Designing a minibinder against a Bradyrhizobium HEPN domain protein

A tyrosine marked the binding site on this HEPN domain-containing protein from Bradyrhizobium. Set in a helix beside a leucine-rich surface, it offered both an aromatic ring and a hydrogen-bonding hydroxyl.

Target sequence: MEATFGSGDLTDYARRRMALALYAKGQSFLGASILLQRHGGDEYVVLHLTSQGTEVIVKALLLLLDYKKFAKPIRRYGHDLEGVAAEALRVFGLHPMRPALAQEVRTLNVFYKGNLLRYNGLPDIFIDPKSIGRHRLLRRTTAVIRLANREIAKLGQP

Starting binder, 86 residues: QKELTDETIDSLAALVEEDDDDDDDDELSPKELAIYDILYEASSNAVDSALEDGDVSPAAFNAMVAFFVYLLLGPKEAVEYLRRRR

All structures and outcomes described here came from computation, and none was measured in the laboratory.

That tyrosine, target Y23, hydrogen-bonded to the backbone of binder M64. Binder helix 3, which carried M64, lay along the target's hydrophobic surface, with helix 2 alongside and an acidic loop near target R136 and R139. Each variant was made from the best design so far, the incumbent, and compared with it. Substitutions always refer to the binder.

The first variant, V47A, shortened a helix 2 valine that rested against target Y23. Predicted affinity was essentially unchanged, and the starting design remained the incumbent. Alanine still reached Y23, while binder F67 picked up target Q27. The valine's extra methyl groups apparently contributed little.

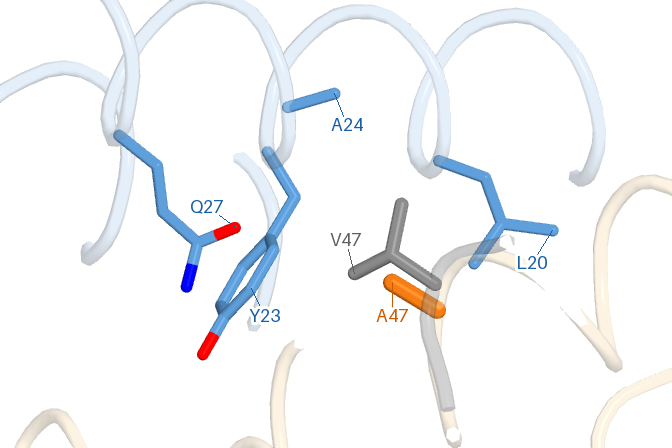
V47A near target L20, Y23, A24 and Q27, with the old side chain gray, the new one orange and target residues blue. Throughout, dashed lines are the polar contacts of just the one model drawn; the text counts only contacts that most of the models share.

L73T placed a small polar residue in helix 3, where leucine had touched target L89, L94, H95 and M97. The substitution left predicted affinity about where it was, and was not kept. Threonine retained only L89, suggesting that the leucine's other contacts were worth less than their extent implied.

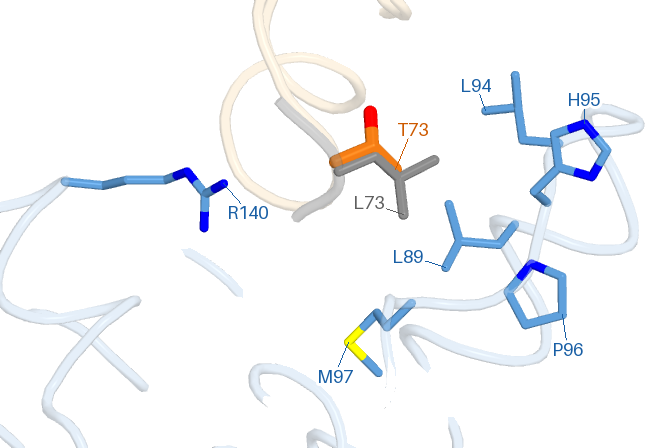
L73T with target L89, L94, H95 and M97.

F68H exchanged one ring for another in helix 3, where phenylalanine nestled among target V58, L61, A88 and L89. Predicted affinity fell, so the incumbent stood. Histidine reached only L61, and bonds to target R16 and R136 disappeared elsewhere. A smaller, polar ring probably filled this pocket poorly and gained little in return for shedding water.

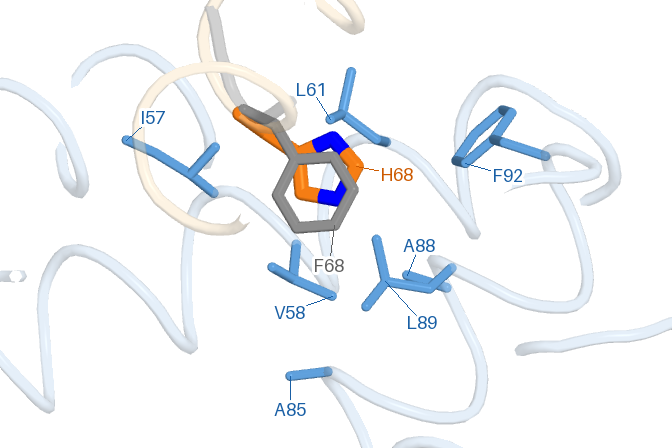
F68H among target V58, L61, A88 and L89.

M64E+F68I changed the same phenylalanine along with the methionine that lay against target L20, Y23, L61 and L64. There was a steep fall in predicted affinity, and the pair was discarded. No reliable binding arrangement emerged. A carboxylate among leucines and the loss of the aromatic ring were both plausible costs, but they could not be separated.

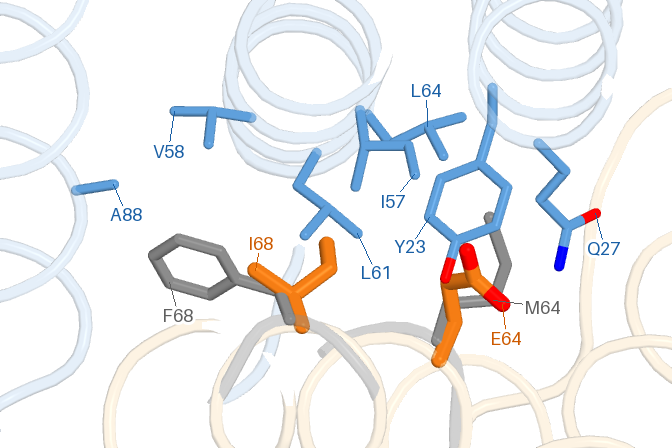
M64E+F68I laid onto the earlier design's pose, with target Y23, V58, L61 and L64.

V56A+L71A trimmed a loop valine touching target L20 and a helix 3 leucine that leaned on target R140 and hydrogen-bonded to it through the backbone. Predicted affinity dropped sharply, leaving the incumbent in place. Both alanines merely grazed the target, and the bond to R140 was gone. Alanine has the same backbone groups, so the larger side chains may have helped seat the binder where that bond could form.

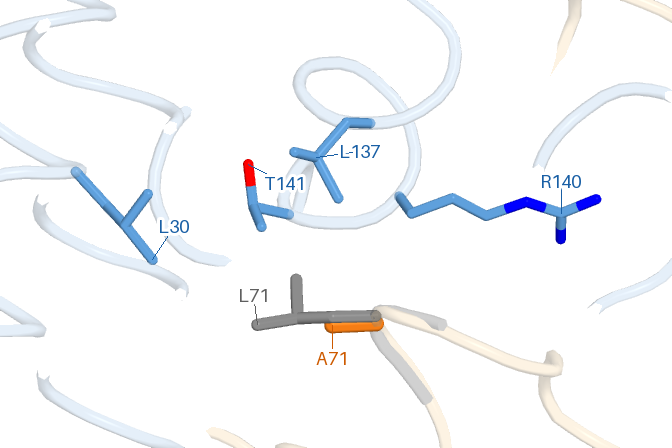
L71A beside target L30, L137, R140 and T141.

F61L+L73G altered both ends of helix 3. Binder F61 had contacted target L61, L64, L65 and F92, and binder L73 the patch around target L94. The variant was set aside because predicted affinity fell. Both new residues made only glancing contact, and fresh polar bonds to target R139 and R140 did not compensate. Since position 73 had tolerated threonine, suspicion rested on the lost ring, although glycine can also destabilize a helix.

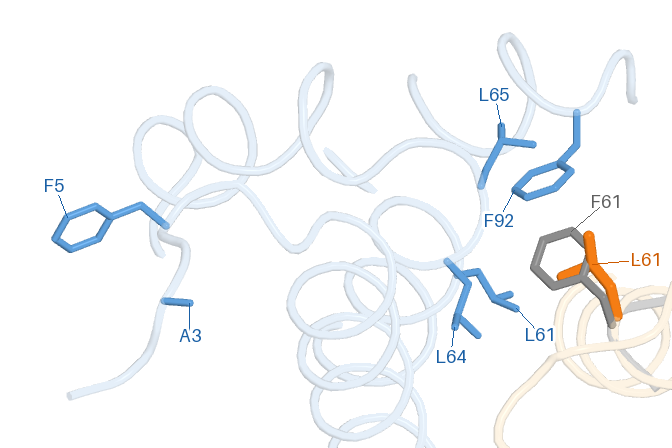
F61L with target L61, L64, L65 and F92.

M64V+L72I introduced two beta-branched residues into helix 3, replacing the methionine by target Y23 and a leucine that met target A85, L89 and M97. Predicted affinity fell a long way, and neither was retained. The complex could not be modelled with confidence. Both substitutions preserved hydrophobicity, so shape was the likelier problem: branching next to the backbone changes a side chain's reach and suits helices less well.

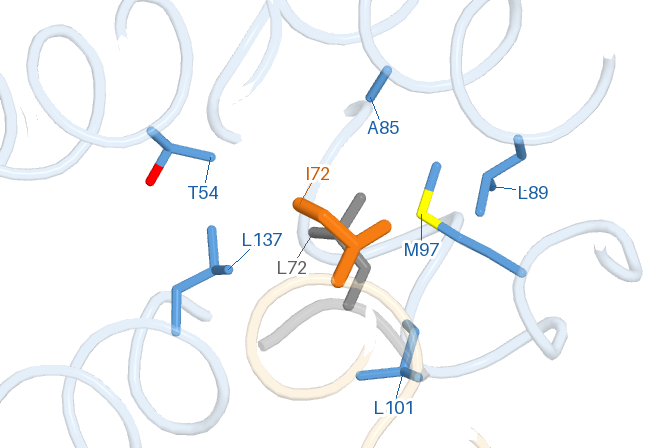
L72I among target A85, L89, M97 and L101.

D26Y+S44Y put tyrosines in place of a loop aspartate that skimmed target R134 and R139 and a helix 2 serine that skimmed target Q27. No appreciable change in predicted affinity followed, and the incumbent stayed. The tyrosines only brushed R139 and Q27, respectively. The added bulk seemingly found no pocket to fill.

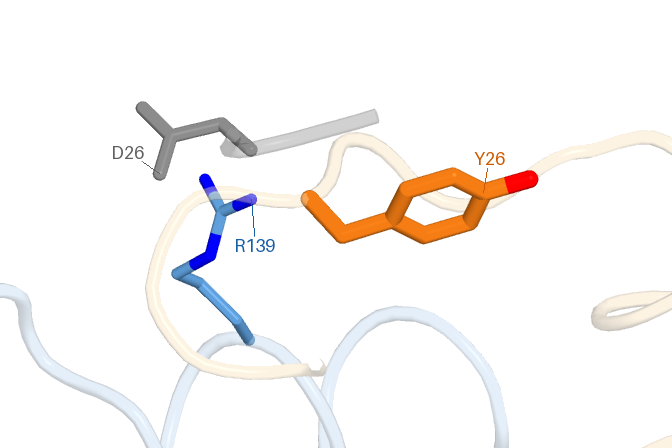
D26Y near target R139, with the old binder laid onto the new pose.

F68K substituted lysine for the ring enclosed by target V58, L61, A88 and L89. Predicted affinity plunged, the variant was dropped, and its placement on the target was uncertain. As a lone substitution, it showed how sensitive position 68 was. Burying a charge without a partner is expensive, and the histidine, isoleucine and lysine variants were all consistent with a pocket suited to a large nonpolar ring.

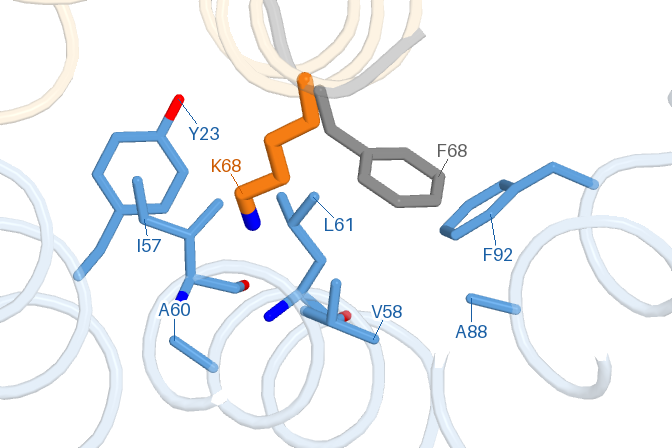
F68K laid onto the earlier design's pose, with target V58, L61, A88 and F92.

D26E added a methylene to the loop aspartate at the fringe of target R134 and R139. Predicted affinity rose, and this variant became the incumbent. Glutamate made only faint contact with R139, so its own interactions did not explain the gain. A longer acidic side chain might have suited the arginine-rich surroundings, but no salt bridge from it was seen.

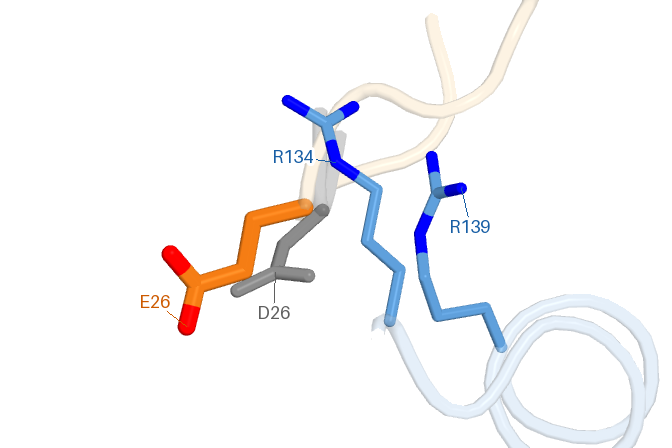
D26E near target R134 and R139.

L51V shortened a helix 2 leucine that touched target R17 and L20 and made a backbone hydrogen bond to R17. Predicted affinity held level, so leucine stayed. Valine kept L20 but lost R17, while salt bridges to target R139 and R150 appeared elsewhere. Either the R17 interaction was minor or these gains offset it.

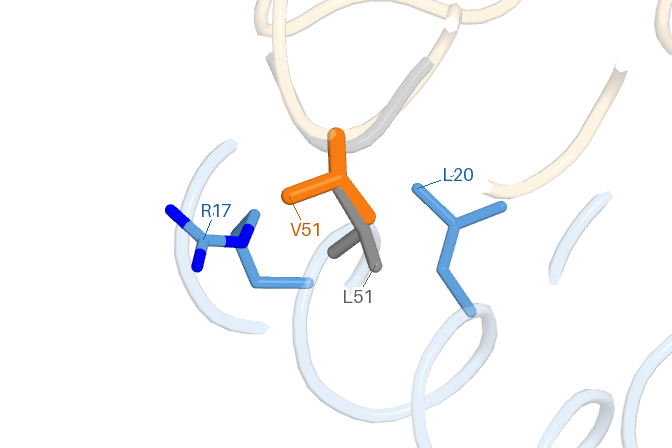
L51V with target R17 and L20.

D37Q+V47Y changed two helix 2 residues: an aspartate that in this incumbent touched target L147 and paired with R150, and the valine against target L20 and Y23. The result was a fall in predicted affinity, and the pair was not adopted. Glutamine had no stable partner. Tyrosine reached L20 and A24, but binder M64 lost its contact with L20 and its bond to Y23. Crowding by the new ring was one possible cause, and the missing salt bridge another.

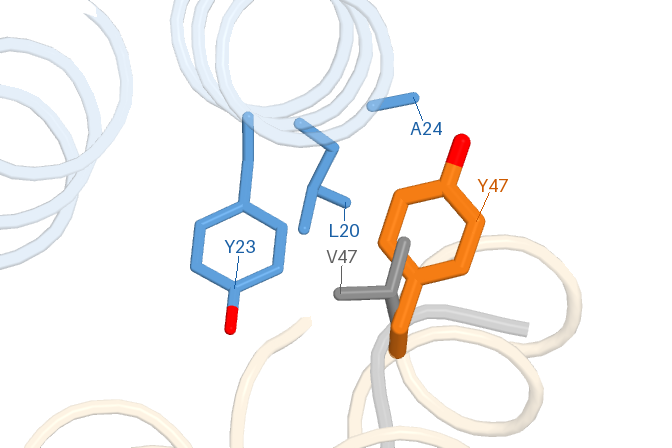
V47Y beside target L20, Y23 and A24.

D25I+Y70R replaced a loop aspartate whose backbone bonded to target R139 and a helix 3 tyrosine that lay along target R140 and bonded to its backbone. Predicted affinity fell heavily, and the incumbent was retained. Isoleucine preserved the bond to R139, but the new arginine sat close to R140, the binder shifted, and binder L71 lost its hydrogen bond there. Repulsion between like charges was the natural inference, though it was not tested alone.

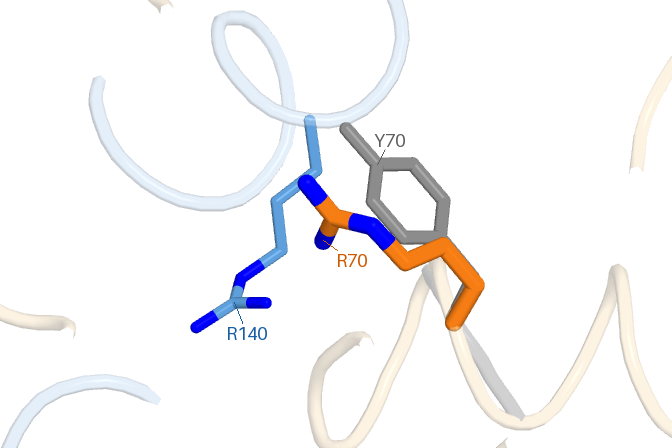
Y70R next to target R140.

F61W+L73K enlarged the ring that touched target L64, L65 and F92 and put a charge in place of the leucine by target L89, L94, H95 and M97. Predicted affinity hardly moved, and the variant was not carried forward. Tryptophan kept the ring's partners and added target L61. Lysine lay against L89 and hydrogen-bonded to the backbone of H95 and P96. Those loop carbonyls probably gave its charge the partners that a hydrophobic pocket could not.

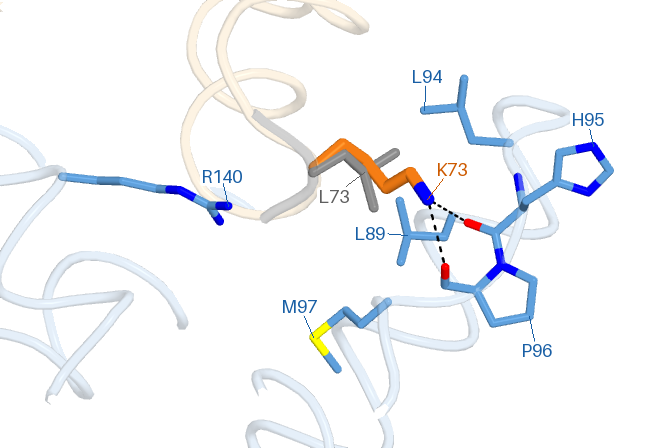
L73K with target L89, L94, H95, P96 and M97.

Y40N removed a helix 2 ring that spanned target Q27, V144 and L147. With predicted affinity falling, the tyrosine was kept. Asparagine scarcely reached Q27 and missed the other two. It was presumably too short and polar to cover that largely nonpolar stretch.

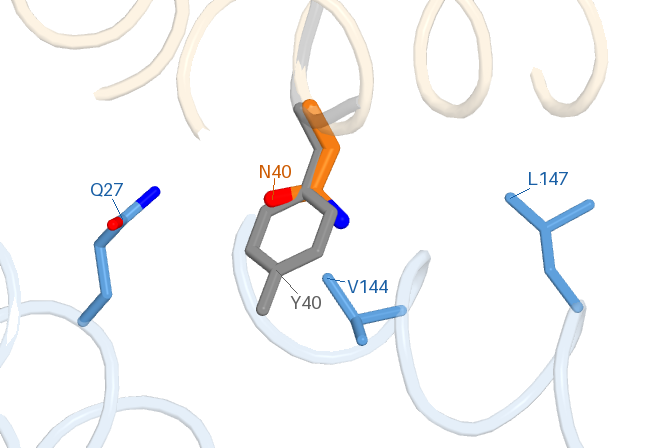
Y40N with target Q27, V144 and L147.

V65Y+E77Y replaced a helix 3 valine touching target L61 and F92 and a helix 4 glutamate that hydrogen-bonded to target H95 and formed a salt bridge with R98. Predicted affinity declined, and the incumbent held. Binder Y65 met F92 and L94, but its neighbors F61 and M64 each gave up some packing. Binder Y77 touched H95 without the polar bonds. Crowding, the lost charge pair, or both could have been responsible.

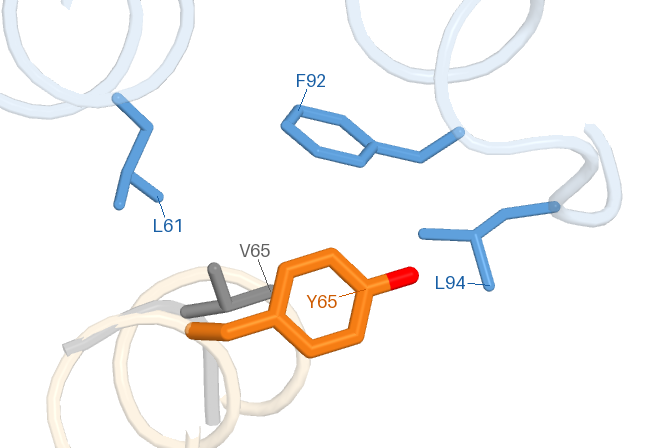
V65Y near target L61, F92 and L94.

Y36A+D37N changed adjacent helix 2 residues, a tyrosine resting on target A143 and V144 and the aspartate engaged with target L147 and R150. Predicted affinity rose greatly, making this the new incumbent. Both new residues only just reached V144, so direct contacts did not account for the rise. Removing the ring may have let the helix settle better, and alanine favors helices, but neither substitution could be credited alone.

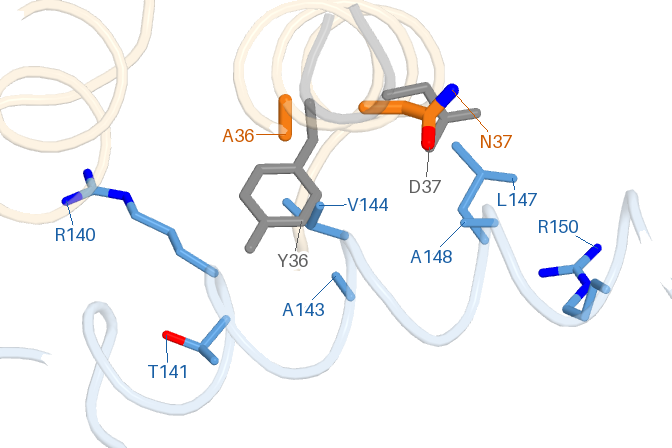
Y36A+D37N with target A143, V144, L147 and R150.

L73G, now by itself, removed the side chain that contacted target L89, L94, H95 and M97. Predicted affinity stayed much the same, and the incumbent was unchanged. Glycine was barely within reach of target R98 and R140, and binder L72 and E77 lost contacts with L89 and H95, respectively. This tolerance pointed to F61L as the likelier cost in F61L+L73G, although the two variants had different backgrounds.

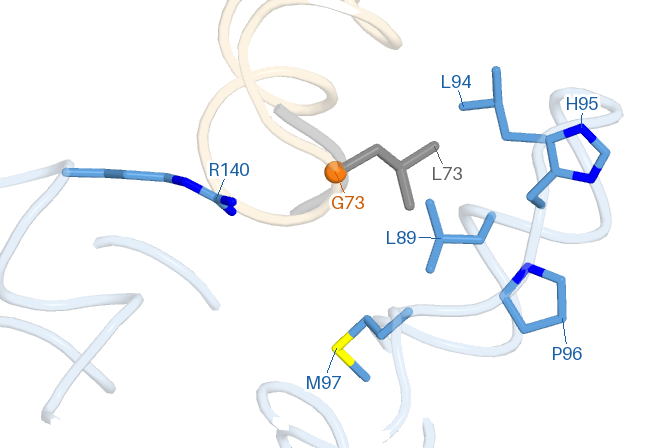
L73G with target L89, L94, H95 and M97.

The best design overall carried D26E+Y36A+D37N. Its predicted affinity was far above that of the start, and its interface was modelled with confidence.

Final sequence: QKELTDETIDSLAALVEEDDDDDDDEELSPKELAIANILYEASSNAVDSALEDGDVSPAAFNAMVAFFVYLLLGPKEAVEYLRRRR

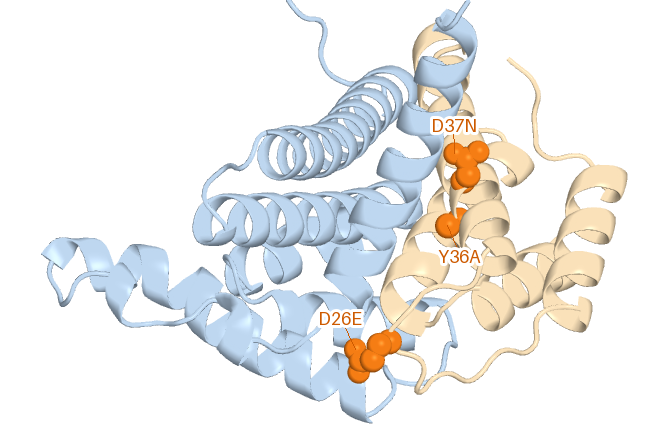
The whole final complex, with the target pale blue, the binder pale orange and side chains differing from the start as orange spheres.

The predictions favored a binder anchored by the hydrophobic face of helix 3. The clearest preference was phenylalanine at binder position 68, among target V58, L61, A88 and L89. Paired substitutions gave less direct support for a large aromatic at 61, methionine at 64, leucines at 71 and 72, and tyrosine at 70 beside target R140. They also favored keeping valine at 56 and 65 and glutamate at 77, opposite target H95 and R98.

On helix 2, the predictions favored tyrosine at binder position 40, a small side chain at 47, and alanine with asparagine at 36 and 37. Glutamate was preferred at loop position 26, while 51 tolerated valine and 73 accepted varied chemistry. The changes to avoid were polar or charged residues in the hydrophobic pocket and, more tentatively, beta-branching at 64 and 72, positive charge beside target R140, and bulky rings at 47 and 65.